# Antibody recognition of a KEOPS complex subunit

## The helical face and its loop edge

The antibody Fv covered a mixed surface on its target: greasy helical side chains in the middle, acidic residues beside them, and a loop carrying two phenylalanines along one edge. The target was a KEOPS complex subunit from Thermoplasmatales archaeon SG8-52-4; KEOPS takes part in a universal modification of tRNA. All structures and changes in binding described here were computed by a model, not measured in the laboratory.

Target sequence: MKSFQNRWGEIMDFKCDIIIEFDTDEKVKNVKKSIEVDNFDFVTLKVIGKKLEAHIKAKSISSLLHTLDDYLACISIASNIVD

Starting design, heavy and light chains: VH: EVQLVESGGGLVQPGGSLRLSCAASGFNFRFRNMNWVRQAPGKGLEWVGFIRAGGKSDTTEYSTSVKGRFTISRDNSKNTLYLQMNSLRAEDTAVYYCARYYGIPLLAFWGQGTLVTVSS VL: DIQMTQSPSSLSASVGDRVTITCRASSSLGVRHWYQQKPGKAPKLLIYDVVSLASGVPSRFSGSGSGTDYTLTISSLQPEDFATYYCQQDDRGSATFGQGTKLEIK

Structure prediction before any mutation:
Amino acid sequence: MKSFQNRWGEIMDFKCDIIIEFDTDEKVKNVKKSIEVDNFDFVTLKVIGKKLEAHIKAKSISSLLHTLDDYLACISIASNIVD
Amino acid sequence: EVQLVESGGGLVQPGGSLRLSCAASGFNFRFRNMNWVRQAPGKGLEWVGFIRAGGKSDTTEYSTSVKGRFTISRDNSKNTLYLQMNSLRAEDTAVYYCARYYGIPLLAFWGQGTLVTVSS
Amino acid sequence: DIQMTQSPSSLSASVGDRVTITCRASSSLGVRHWYQQKPGKAPKLLIYDVVSLASGVPSRFSGSGSGTDYTLTISSLQPEDFATYYCQQDDRGSATFGQGTKLEIK
Repeated sequence: MKSFQNRWGEIMDFKCDIIIEFDTDEKVKNVKKSIEVDNFDFVTLKVIGKKLEAHIKAKSISSLLHTLDDYLACISIASNIVD
Repeated sequence: EVQLVESGGGLVQPGGSLRLSCAASGFNFRFRNMNWVRQAPGKGLEWVGFIRAGGKSDTTEYSTSVKGRFTISRDNSKNTLYLQMNSLRAEDTAVYYCARYYGIPLLAFWGQGTLVTVSS
Repeated sequence: DIQMTQSPSSLSASVGDRVTITCRASSSLGVRHWYQQKPGKAPKLLIYDVVSLASGVPSRFSGSGSGTDYTLTISSLQPEDFATYYCQQDDRGSATFGQGTKLEIK
């Protein structure tokens, strides 16, 4: 039997949706293509026009912050390389 | 499948230098932070340092036990991580592992290690 | 400076026993993981982010905890669980490991 406190702890998925807009549709597609090969359980990516939408989930705020940092660093590197 | 293979370990005298390599495959190496972790014989795990993806020199961090003596670098064109070890001491004797982040800041993928022995 | 205190440092138990290993961190702000290491092998990720089982890890392993204290539990010890277990906290890329718990099967 689970207590309500344990049940509330078990519903501790933290979510962050982040949208980054690029100058062109082609840039967005190329950036997504270059980084998504390693995105598995933690990040889901979508392209909508010039926007790259990321859905990020974590079990703690600290994990969410660290995943965001990694994702944004990856985006920064890819955007500097891809036309 | 992710593979990490360390090399360059061996016997070296105190005060000497040695460079370790970690060959990476199975992932997009240039986008991933990489770590070195060591384990002295019969002892626990000790983090050595990391290098961030896309790095400048100021994107490395080191444990206090090695700061100023060890330098982490990477060659993204060769998918290779390096550890330059200078001014080696007996207490640097250990198996050295390279390890990779996996999204969340966790060390999910490890190599098999390379042994460094610092002895007269 | 993050400090990780792991207890016990060694433990003997029988097959089928329930085993609990604890770890106390000096700070509650890091991300917390558990590793298993068998002699002559690299560490293997067991549990990440306190409670999440890594791929391929048997369900007899579980993690729990909050704040500065967290635990690894093996609900029914198996012979292949003979190993050393490490807790680890990551804080902004730097990692700190506990001293390890050597688990021996009677």

Binder residues carry the prefix H: or L: and are numbered sequentially along each chain; residues without a prefix belong to the target. In the starting design, H:F31 sat on S34, I35, C74, I77 and A78. Around it, H:R32 formed salt bridges with D38 and D70, and H:R52 with D69. H:Y102, H:I104 and L:Y48 covered F42, while the light chain reached S62, S63, H66 and K59.

## The acidic patch and the light-chain edge

The first mutant was H:R32G/L:L29R/L:Y48W/L:D49G. H:R32 held both salt bridges, L:L29 made a backbone hydrogen bond to S62, and L:Y48 lay against F42. L:D49 contacted K59 and hydrogen-bonded to its backbone, and also bonded to S60 and S63. The mutant was a poorer predicted binder, so the starting design remained the working design. No new side chain was placed reliably. Glycine at H:32 cannot form a salt bridge, which probably contributed, although four mutations came together.

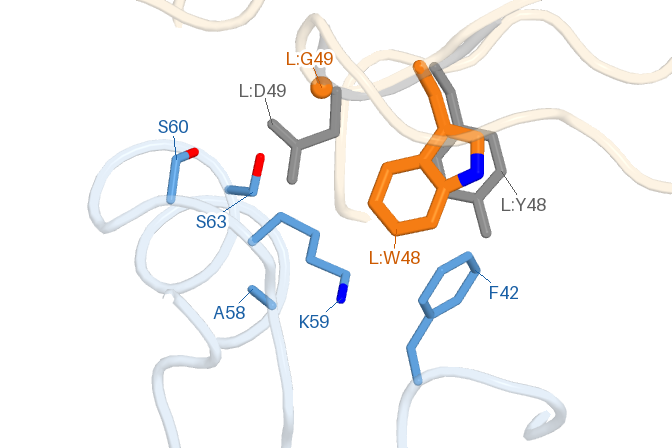
L:D49G and L:Y48W laid onto the earlier design's pose, with old side chains in gray, new ones in orange and target residues F42, A58, K59, S60 and S63 in blue. Each close-up shows one of several predicted models, with close polar atoms joined by dashes; a bond that most other predictions lack is treated as absent in the text.

The next mutant, H:Y102N/H:G103S/L:R92F, addressed the loop edge and H66. H:Y102 covered F40 and F42, H:G103 only grazed the target, and L:R92 made a backbone hydrogen bond to H66. Predicted binding was unchanged, and the working design was kept. H:N102 and H:S103 made only slight contacts, whereas L:F92 lay against L65 and H66. The aromatic contact gained in the light chain may have offset the one lost at H:102.

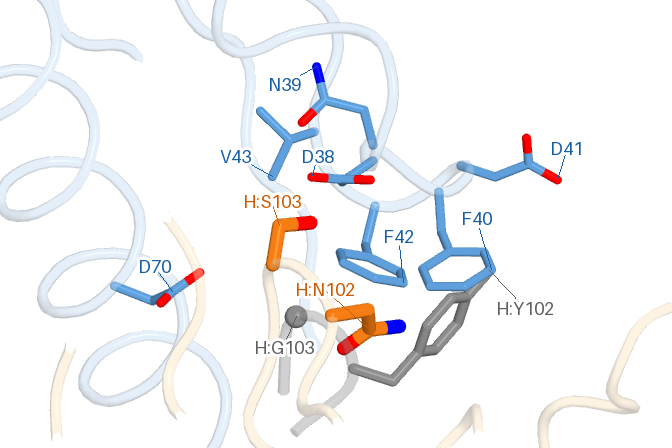
H:G103S and H:Y102N, with target residues D38, N39, F40, F42 and D70.

In H:F27H/H:N28L/L:V31N, H:F27 had skimmed D38, the side chain of H:N28 had bonded to the backbone of S34, and L:V31 had rested on S62, S63 and H66. By the model, this mutant was about as likely to bind as the working design, which stayed in place. The pose shifted. H:H27 had no steady contact, H:L28 settled on I35, V37 and D38, and L:N31 hydrogen-bonded to S62, S63 and H66. L:D49 lost its bond to S60. Polar and greasy contacts seem to have been exchanged without net gain.

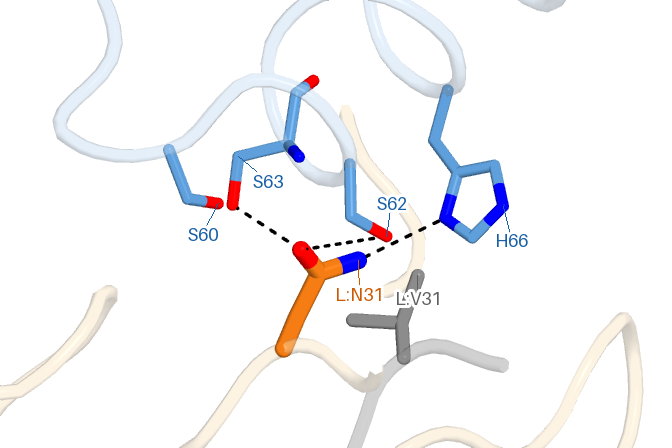
L:V31N, with target residues S60, S62, S63 and H66.

## The greasy helical centre and CDR-H3

The mutant H:F31P/H:R52M/H:G54W changed the centre of the heavy-chain contact. H:F31 filled the patch formed by S34, I35, C74, I77 and A78, H:R52 paired with D69, and H:G54 came close to I77. Predicted binding was reduced, and the mutations were not carried forward. The new residues had no trustworthy placement. Proline lacks the aromatic ring that had covered the patch, a likely though unisolated cause.

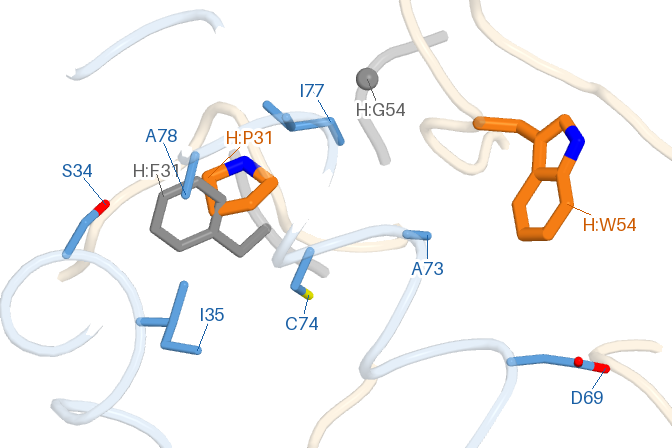
H:F31P and H:G54W, with target residues S34, I35, C74, I77 and A78.

With H:G103N/H:I104V/L:D90H, the mutations returned to CDR-H3 and the light chain facing H66. H:G103 and L:D90 made only marginal contacts, while H:I104 covered F42. The model predicted no clear change in binding, and the working design stood. H:N103 touched D38 and hydrogen-bonded to N39, H:V104 reached F42 and T67, and L:H90 lay on H66; L:D49 lost its bond to S60. Valine is greasy like isoleucine, which may explain why the contact with F42 survived.

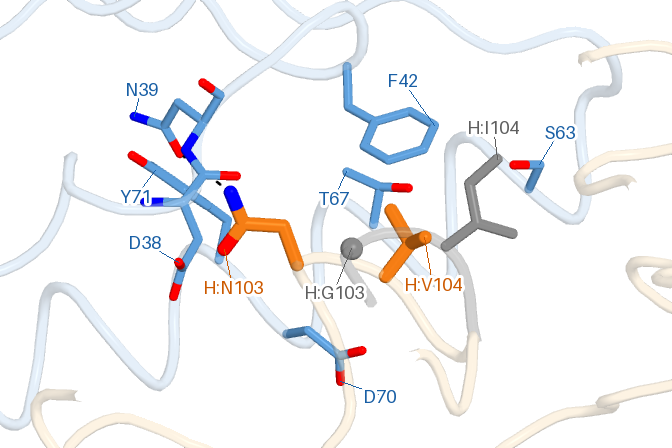
H:G103N and H:I104V, with target residues D38, N39, F42 and T67.

The mutant H:K56Y/H:G103S/H:I104K/L:R92F was again built on the starting design. H:K56 had no steady contact, H:G103 a slight one, H:I104 lay on F42, and L:R92 used its backbone to bond to H66. The mutant was a better predicted binder and became the working design. H:Y56 now covered L72 and A73, H:K104 still lay along F42, and L:F92 spread over L65, H66 and D69 while keeping the backbone bond. H:Y102 lost F42, and L:L29 lost its bond to S62. The added aromatic surface is a plausible reason, but no single mutation can be credited.

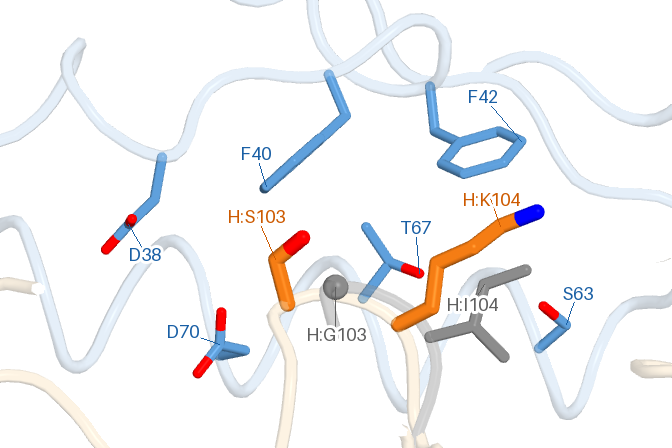
H:G103S and H:I104K, with target residues F40, F42, S63 and D70.

## CDR-H1 and CDR-H2 over the helices

In H:R30V/H:A53W/H:Y101T, H:R30 had skirted I77 and I81, H:A53 had touched I77 lightly, and H:Y101 had lain against D70. Binding was predicted to be greatly impaired, and the working design was retained. The model could not place the three new side chains dependably. Tryptophan is far bulkier than alanine and may not have fitted near I77, though the other two changes could also have mattered.

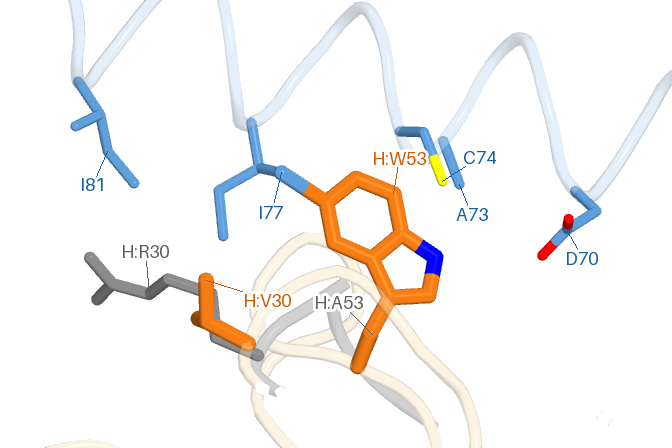
H:A53W and H:R30V, with target residues D70, A73, I77 and I81.

H:N28T was tested alone. The side chain of H:N28 hydrogen-bonded to the backbone of S34. The mutant was less likely to bind, by the model, and the asparagine was kept. H:T28 bonded to D38 through both its backbone and its side chain, but no longer to S34. The shorter side chain may have been unable to keep the original bond.

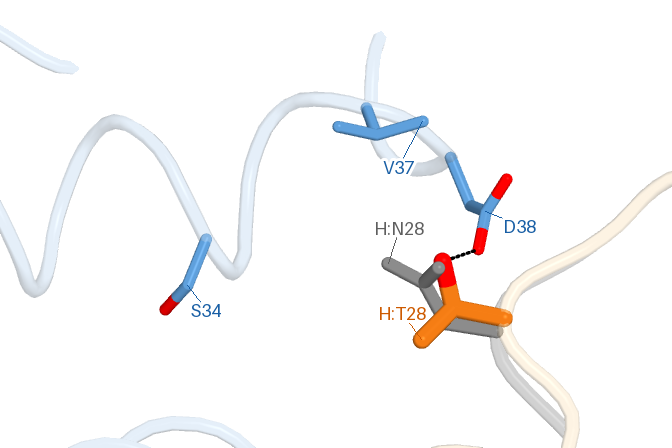
H:N28T, with target residues S34, V37 and D38.

The mutant H:N28K/H:R32Q/L:S28Y combined the same position with its charged neighbour. H:N28 still bonded to the backbone of S34, H:R32 bridged D38 and D70, and L:S28 had no steady contact. Predicted binding was much weaker, and none of the mutations was adopted. No dependable contacts could be read for the new residues. Neutral glutamine cannot replace arginine's salt bridges, a probable contributor among three changes.

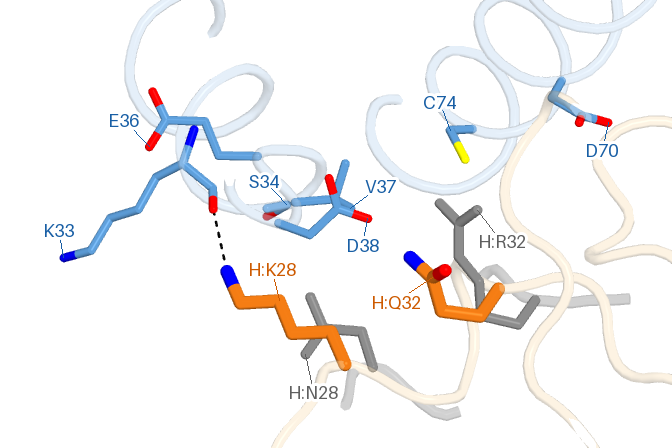
H:N28K and H:R32Q, with target residues S34, D38 and D70.

In H:G55A/H:Y102N/L:V31L, H:G55 had come near S76, H:Y102 had rested on F40, and L:V31 had covered S62, S63 and H66. The mutant was predicted to improve binding, and all three mutations entered the working design. H:A55 met S76 and N80, H:Y56 gained contact and a hydrogen bond with N80, and the backbone bond from L:L29 to S62 returned. H:N102 touched the target only lightly, while L:L31 kept S63 and H66. The extra methyl of H:A55 may have helped, but its effect was not isolated.

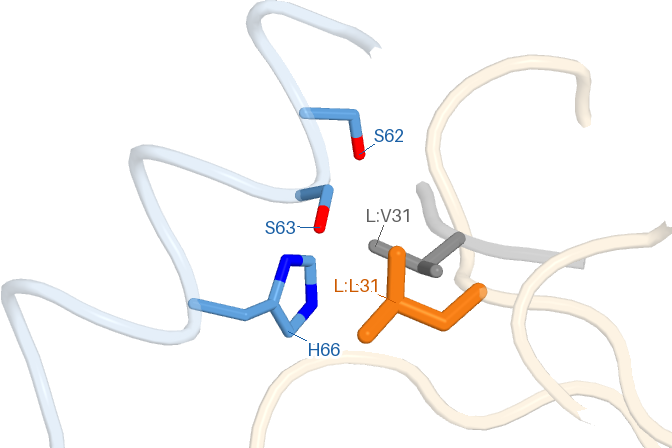
L:V31L, with target residues S62, S63 and H66.

H:A53T was a single mutation at a residue that had only brushed I77. Predicted binding was stronger, and threonine was carried forward. H:T53 now lay firmly on I77; H:A55 moved from S76 and N80 to A73 and I77, and H:Y56 hydrogen-bonded to D69. The salt bridge between H:R52 and D69 disappeared. Threonine's modest extra bulk probably improved the contact with I77.

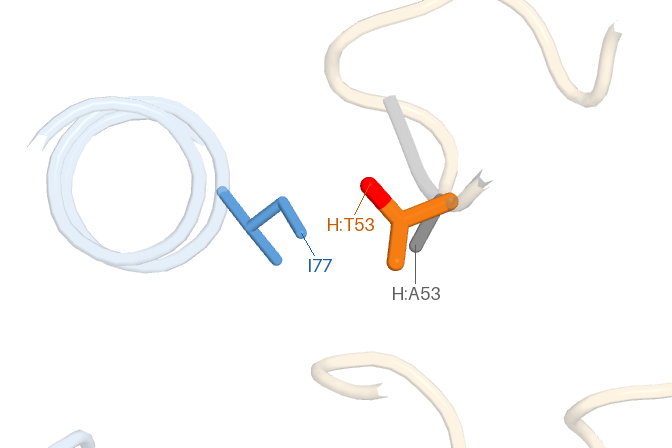
H:A53T, with target residue I77.

## The histidine edge and the chain ends of the paratope

L:F92Y, also tested alone, altered the ring that covered L65, H66 and D69. The model saw essentially no difference in binding, so phenylalanine stayed. L:Y92 contacted only H66, while L:D91 gained a hydrogen bond to H66 and H:S103 exchanged F40 for D70. Both residues offered an aromatic ring, and the added hydroxyl formed no recorded hydrogen bond of its own.

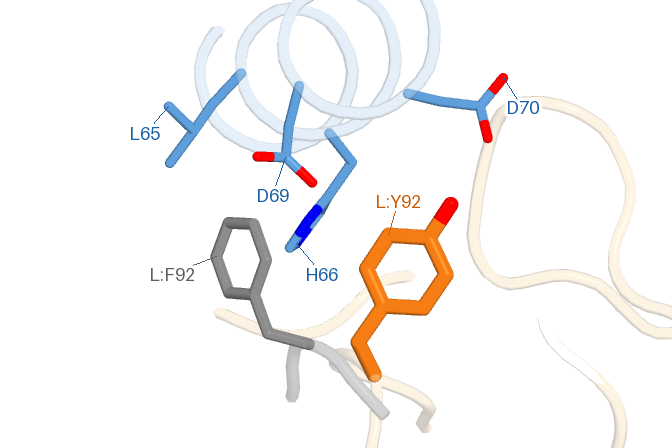
L:F92Y, with target residues L65, H66 and D69.

The mutant H:N28T/L:G30A/L:D90S revisited H:28 in a changed setting. H:N28 now bonded to D38 through its backbone rather than to S34 through its side chain; L:G30 and L:D90 had no steady contacts. This was a better predicted binder, and its mutations joined the working design. H:T28 kept the backbone bond, and the two light-chain replacements still touched nothing steadily. Elsewhere, H:Y56 met D69, L:L29 met W8, and the side chain of L:R32 bonded to the backbone of G9. The direct contacts do not explain how the mutations produced these gains.

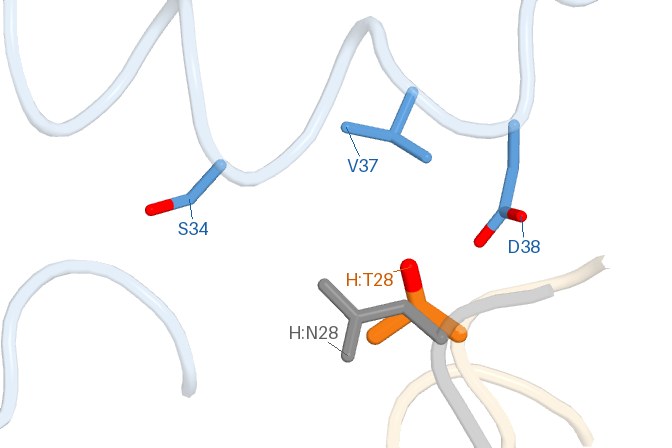
H:N28T, with target residues S34, V37 and D38.

In H:R30L/H:S103L/H:K104Y/L:L31V, H:R30 had lain on I77, and H:S103 on F40 and D70. H:K104 had covered F42 and hydrogen-bonded to S63, while L:L31 had contacted S62, S63 and H66. The mutant was far less likely to bind, by the model, and the working design was unaltered. H:L30 reached I77 and I81, H:L103 barely met T67, H:Y104 turned to H66, and L:V31 lost S62. H:R100 gained a salt bridge with D38, but the backbone bond from H:T28 was lost. Greasy leucine was probably a poor substitute for serine beside acidic D70, although the four effects cannot be separated.

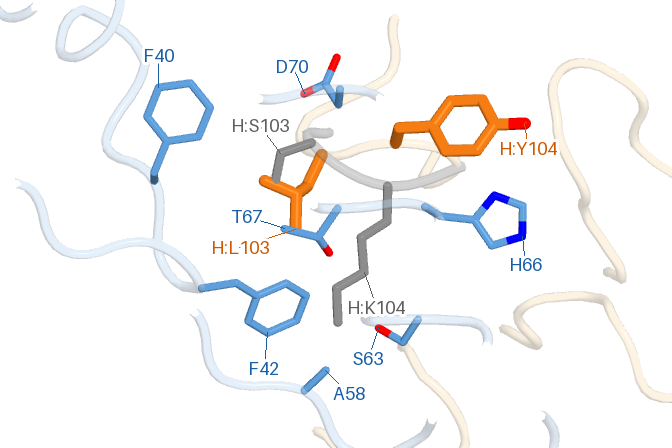
H:S103L and H:K104Y, with target residues F40, F42, S63, H66, T67 and D70.

The mutant H:T28K/H:K104Y/L:F92L replaced the residue with a backbone bond to D38, the lysine joined to F42 and S63, and the ring over L65, H66 and D69. Binding was predicted to be impaired, and the working design stood. The side chain of H:K28 bonded to the backbone of S34, H:Y104 lay on F42 and H66, and L:L92 kept all three of its predecessor's contacts. L:L29 lost W8, L:R32 lost G9, and L:V51 lost K59. Loss of the lysine's hydrogen bond to S63 may have contributed.

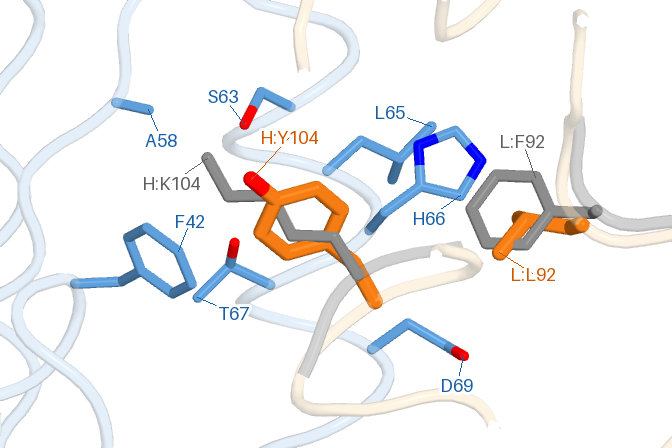
H:K104Y and L:F92L, with target residues F42, S63, L65, H66 and D69.

## The assembled interface

The overall best was the H:N28T/L:G30A/L:D90S mutant, built on the gains carried before it. It was predicted to bind far better than the starting design.

Best design, heavy and light chains: VH: EVQLVESGGGLVQPGGSLRLSCAASGFTFRFRNMNWVRQAPGKGLEWVGFIRTGAYSDTTEYSTSVKGRFTISRDNSKNTLYLQMNSLRAEDTAVYYCARYNSKPLLAFWGQGTLVTVSS VL: DIQMTQSPSSLSASVGDRVTITCRASSSLALRHWYQQKPGKAPKLLIYDVVSLASGVPSRFSGSGSGTDYTLTISSLQPEDFATYYCQQSDFGSATFGQGTKLEIK

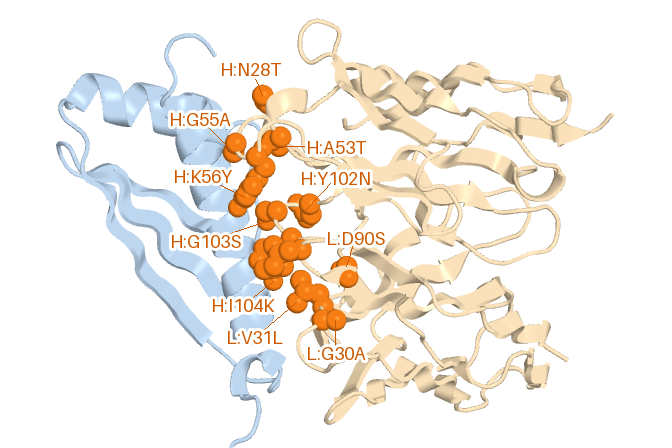
The whole final complex, with the target in pale blue, the binder in pale orange and the side chains that differ from the start as orange spheres.

## What this target wants from a binder

The predictions favored an aromatic residue at H:31 over S34, I35, C74, I77 and A78, with arginine at H:32 facing D70. Both replacements of that arginine, glycine and glutamine, occurred in weaker combinations. In CDR-H2, small side chains suited H:53 and H:55, and tyrosine suited H:56 near D69. Only threonine at H:53 was supported by a mutation tested alone; tryptophan there failed in company. The H:R52 salt bridge seemed dispensable, since it vanished as predicted binding improved.

At the loop edge, small, polar serine at H:103 and lysine at H:104 were favored beside D70, F42 and S63. Leucine at H:103 and tyrosine at H:104 were best avoided, though neither was tested alone. In the light chain, leucine at L:31 and an aromatic ring at L:92 suited the surface around H66; phenylalanine and tyrosine were equivalent at L:92 when compared directly. L:Y48 and L:D49 were worth keeping for F42 and S63, although their replacements were tested only together.

H:28 depended on its surroundings: threonine was unfavorable alone in one design but acceptable within a later combination, while lysine appeared only in weaker ones. The broader lesson was to match greasy, acidic and polar patches with suitable partners, and to retest a position when its neighbours change.